The starting design was an 85-residue, four-helix minibinder set against Sfp, the 4'-phosphopantetheinyl transferase of Bacillus subtilis. All structures and binding effects described here were computed, not measured.

Target sequence: MKIYGIYMDRPLSQEENERFMSFISPEKREKCRRFYHKEDAHRTLLGDVLVRSVISRQYQLDKSDIRFSTQEYGKPCIPDLPDAHFNISHSGRWVICAFDSQPIGIDIEKTKPISLEIAKRFFSKTEYSDLLAKDKDEQTDYFYHLWSMKESFIKQEGKGLSLPLDSFSVRLHQDGQVSIELPDSHSPCYIKTYEVDPGYKMAVCAAHPDFPEDITMVSYEELL

Starting binder sequence: MDSVEKYEVVISLAEVAEKAGNQEVANRVKRIFEKDDEDFFALFRELGEEVLDLAEEYGDEELIQRAKDTIAEFEELEAADNAFN

Binder helix 1 placed Val4, Tyr7 and Ile11 on a hydrophobic target surface that included Ile118, Phe122, Trp147 and Leu161. Binder Phe33, in helix 2, lay against target Glu151 and Leu161, while helices 3 and 4 met the target segment from Lys31 to Asp40. Each round was compared with the template, the best design up to that point.

In round 1, with Y7V and E8Y applied, predicted binding was reduced. Binder Val7 kept three of the tyrosine's partners but no longer reached target Leu165. Binder Tyr8 lay against target Ile118 and Phe122, as the glutamate had. Poorer filling of the hydrophobic surface may have contributed.

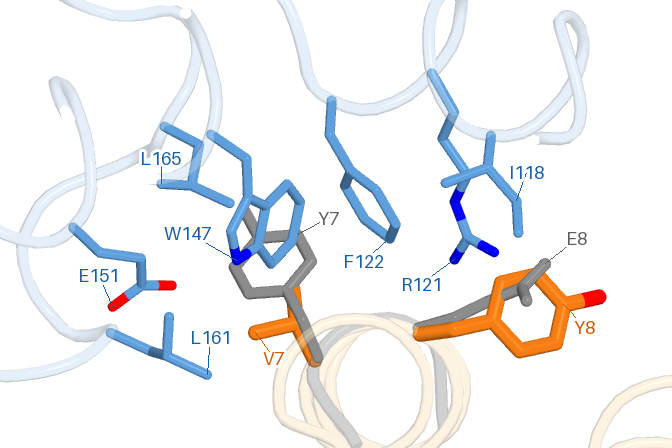
Y7V and E8Y (old side chains gray, new orange) with target residues in blue, including Ile118, Phe122 and Leu165. Throughout, dashed lines are the polar contacts of just the one model drawn; the text goes by what most predictions agree on, which may be fewer bonds.

For round 2, our model suggested that Y7R and E8Q probably hindered recognition of the target. Binder Arg7 formed a salt bridge with target Glu151 but lost Leu161, and binder Gln8 exchanged contact with target Ile118 for a hydrogen bond to Arg121. The polar gains may not have repaid the lost packing.

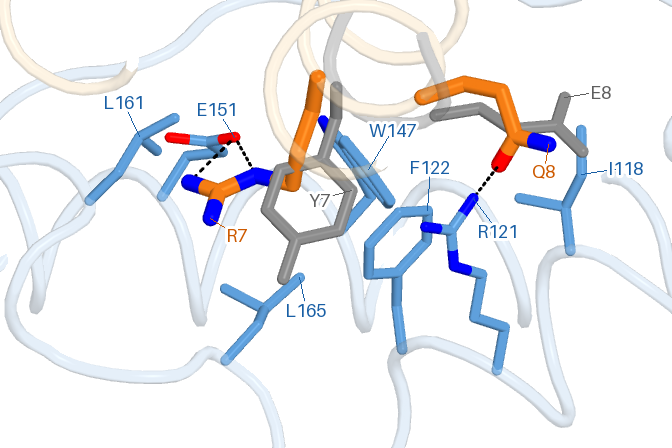
Y7R and E8Q with target Ile118, Arg121, Glu151 and Leu161.

Round 3 introduced N82Y and N85Q, and the computed verdict was an equivalent binder. Binder Tyr82 rested on target Tyr36, as the asparagine had. The terminal Gln85 stayed against target His37, trading a backbone hydrogen bond there for a bond to target Glu39. The starting design remained the template.

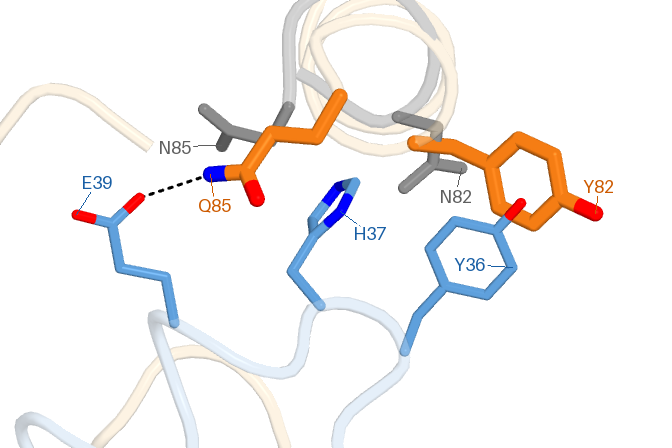
N82Y and N85Q with target Tyr36, His37 and Glu39.

When E34K and E38M were modeled in round 4, the complex was destabilized. In a binder loop, Lys34 turned a repulsion from target Glu151 into a salt bridge but approached the positive target Lys155. Binder Met38 still lay against target Arg34 and Phe35. The new repulsion, or the removal of an acid beside that arginine, could have been responsible.

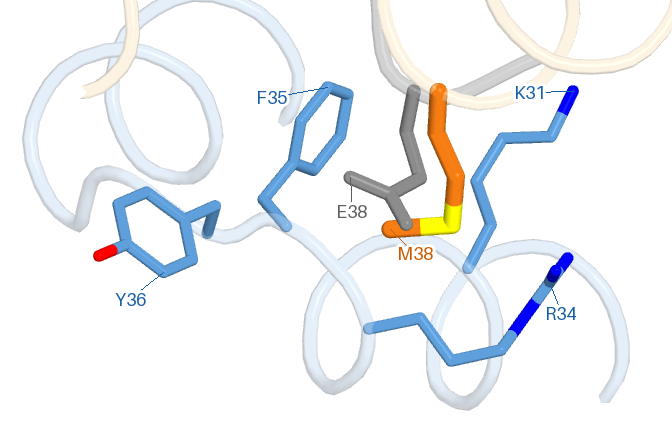
E38M with target Lys31, Arg34, Phe35 and Tyr36.

With F33Y and N82R applied in round 5, predicted binding was enhanced. Binder Tyr33 preserved the ring's packing against target Glu151 and Leu161 and added a hydrogen bond to Glu151, while binder Arg82 kept the contact with target Tyr36. A hydroxyl suits a neighboring carboxylate and offered a plausible explanation, although neither replacement was tested alone. Both entered the template.

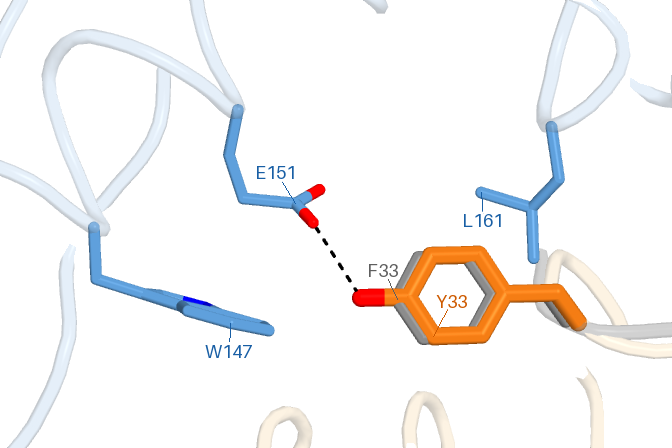
F33Y with target Trp147, Glu151 and Leu161.

In round 6, the model indicated that R82W and N85V hindered recognition. Binder Trp82 reached target Phe35 as well as Tyr36, but binder Val85 lost the asparagine's hydrogen bond to target His37 and only grazed that residue. Helix 1 also lost packing against target Ile118 and Phe122. These losses may have outweighed the added aromatic contact.

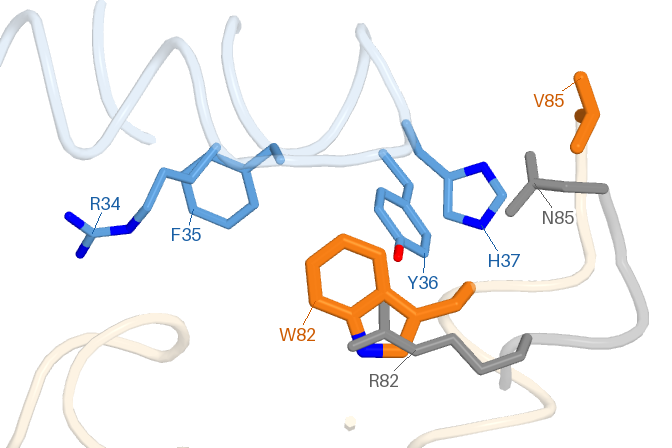
R82W and N85V with target Phe35, Tyr36 and His37.

Round 7 combined Y7L and I11A and gave a binder predicted to be impaired. Binder Leu7 retained all the tyrosine's partners, whereas shortening Ile11 to alanine removed its contact with target Leu161. The smaller side chains presumably covered the hydrophobic surface less completely.

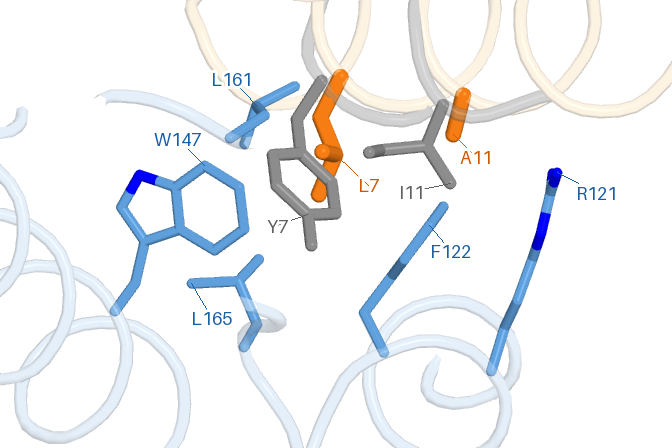
Y7L and I11A with target Phe122, Trp147, Leu161 and Leu165.

When E34D and F84S were modeled in round 8, the complex was slightly stabilized. Binder Asp34 brushed target Tyr73, as the glutamate had, and also Gly160. Binder Ser84 grazed target His37, whereas the phenylalanine had lacked a steady partner. These marginal loop contacts did not explain the gain. Both replacements were carried forward.

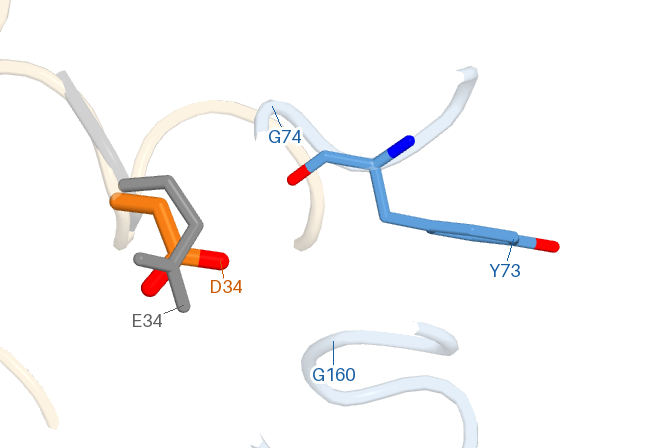
E34D with target Tyr73, Gly74 and Gly160.

With Y7R and Y33F applied in round 9, predicted binding was greatly reduced. Binder Arg7 again paired with target Glu151 and gave up Leu161, while binder Phe33 lost both the hydrogen bond and the packing with target Glu151. The result was consistent with a role for both tyrosines, without separating their contributions.

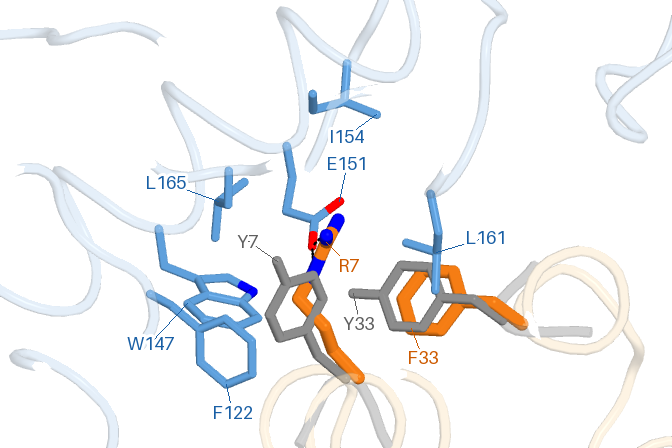
Y7R and Y33F with target Phe122, Trp147, Glu151 and Leu161.

For round 10, our model suggested that D36M and R82D hindered recognition. Binder Asp36 had formed a salt bridge with target Lys31 and touched Phe35, but methionine lay against target Thr44 instead. Binder Asp82 stayed on target Tyr36 and gained a hydrogen bond to His37, which may have been too little to offset the lost charge pair.

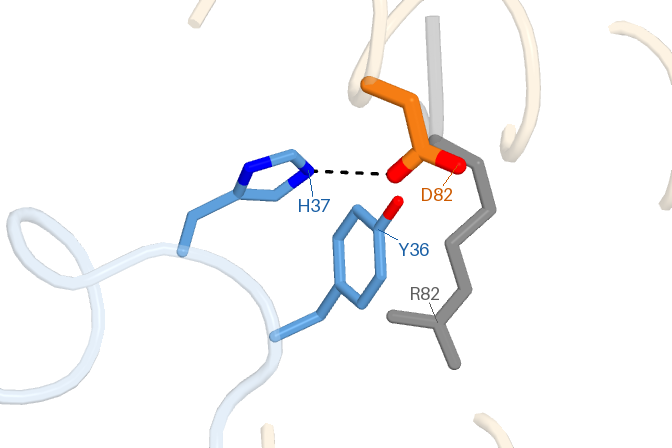
R82D with target Tyr36 and His37.

Round 11 paired Y7M with R82I, and the computed verdict was an impaired binder. Both new side chains kept their predecessors' partners, so those contacts did not explain the decline. Flexible methionine may have fitted target Phe122 and Trp147 less well than a ring. Elsewhere, binder Glu8 lost a salt bridge with target Arg121.

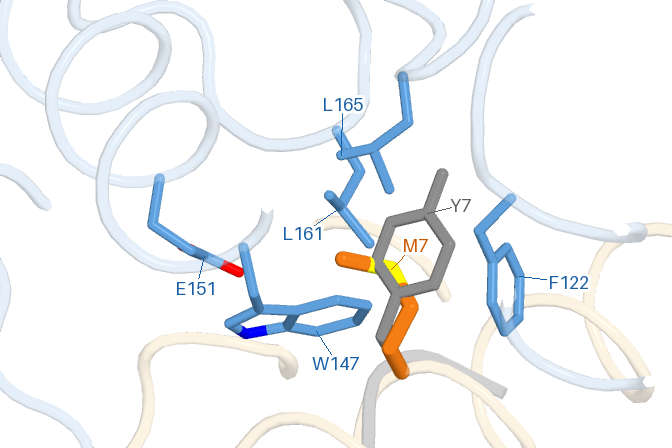
Y7M with target Phe122, Trp147, Leu161 and Leu165.

When E8V and D39E were modeled in round 12, the complex was slightly stabilized. Binder Val8 gave up the salt bridge with target Arg121 but touched Ile118 as well as Phe122. Binder Glu39 preserved the aspartate's pairing with target Lys31. A small nonpolar residue may have suited the hydrophobic surface, though the longer acid could also have helped. Both joined the template.

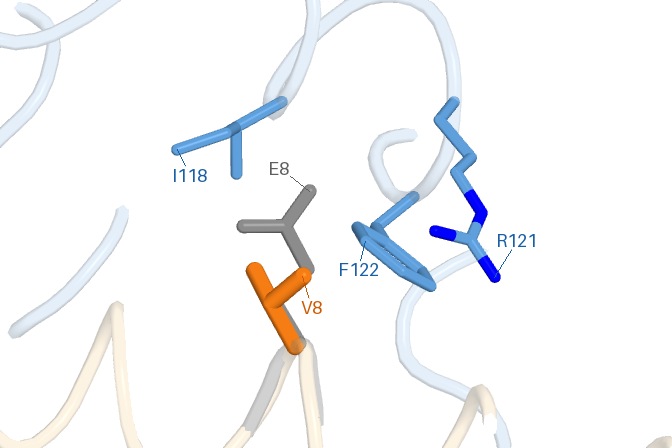
E8V with target Ile118, Arg121 and Phe122.

With Y33K and D81Y applied in round 13, binding was expected to weaken. Binder Lys33 replaced the tyrosine's hydrogen bond and packing at target Glu151 with a salt bridge. Binder Tyr81 turned a repulsion from target Asp40 into a hydrogen bond and settled against target Tyr36 and His37. Since the latter changes looked favorable, loss of the ring at position 33 seemed the likelier cause.

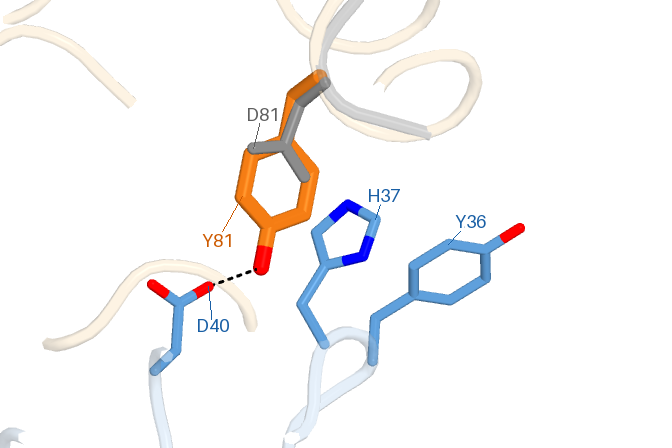
D81Y with target Tyr36, His37 and Asp40.

In round 14, the model indicated that A67V and S84K had little effect on recognition. Binder position 67, in helix 4, had no steady target contact with either side chain, and Lys84 only skimmed target His37, like the serine before it. The template was retained.

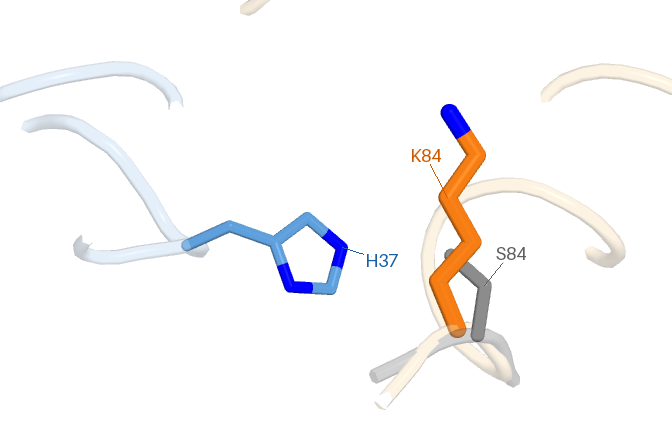
S84K with target His37.

Round 15 introduced E5D and R31N, giving a binder predicted to be equivalent. Binder Asp5 maintained the salt bridge with target Lys112. Binder Asn31 lost the arginine's bridge to target Glu72, suggesting that this pair contributed little. Neither replacement was kept.

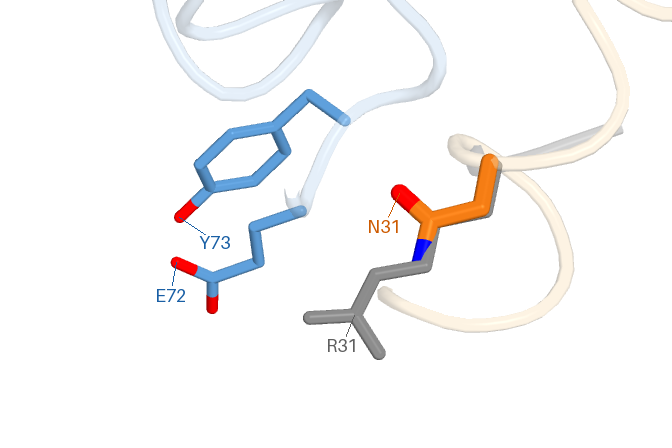
R31N with target Glu72 and Tyr73.

When D81G and S84Q were modeled in round 16, the complex was essentially unaffected. Binder Gly81 shed the repulsion from target Asp40 and kept the backbone hydrogen bond to target His37, with which binder Gln84 now also formed a backbone bond. Packing lost elsewhere may have canceled any benefit, and the template stood.

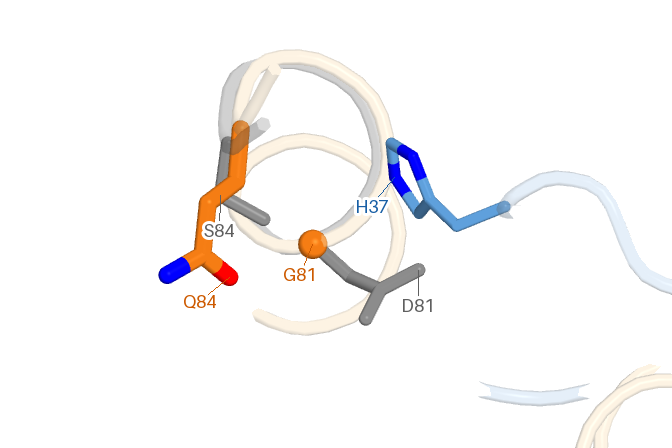
D81G and S84Q with target His37.

With E5W and D34F applied in round 17, predicted binding was maintained. Binder Trp5 lost the salt bridge with target Lys112 and found no steady partner. Binder Phe34, unlike the aspartate, packed against target Ile154, Lys155 and Gly160. The two effects may have offset each other, and neither replacement was adopted.

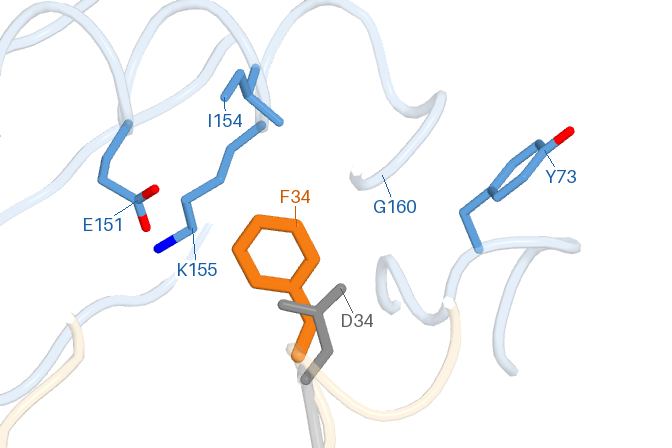
D34F with target Tyr73, Ile154, Lys155 and Gly160.

The best design overall came from round 12 and carried E8V, F33Y, E34D, D39E, N82R and F84S. It was predicted to bind far better than the starting design.

Final binder sequence: MDSVEKYVVVISLAEVAEKAGNQEVANRVKRIYDKDDEEFFALFRELGEEVLDLAEEYGDEELIQRAKDTIAEFEELEAADRASN

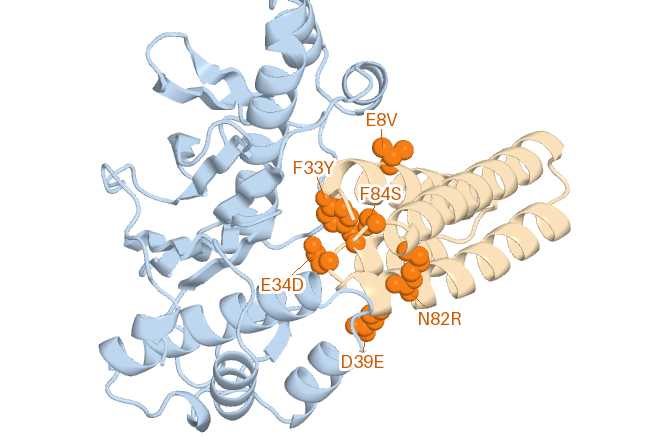
The final complex, with the target pale blue, the binder pale orange and side chains that differ from the start as orange spheres.

Taken together, the predictions favored a nonpolar face on binder helix 1, with Val4, Tyr7, Val8 and Ile11 covering target Ile118, Phe122, Trp147, Leu161 and Leu165. Polar contacts, left unvaried, flanked it: binder Ser3 bonded to target Glu109 and Trp147, and binder Ser12 and Glu15 engaged target Arg121. At binder position 33, the favored designs carried tyrosine, which could both pack against target Leu161 and hydrogen bond to Glu151. They also kept acids at binder positions 36, 38 and 39, facing target Lys31 through Tyr36. Binder positions 5, 31, 67 and 84 appeared more tolerant.

Because replacements came in pairs, the preferences at single positions remained inferences. The predictions disfavored designs that exchanged binder Tyr7 for an aliphatic residue, shortened Ile11, removed the acid at position 36 or 38, or placed a positive charge at position 7, 33 or 34 opposite target Glu151. Near that glutamate, they favored aromatic packing with a neutral hydrogen bond donor over a salt bridge.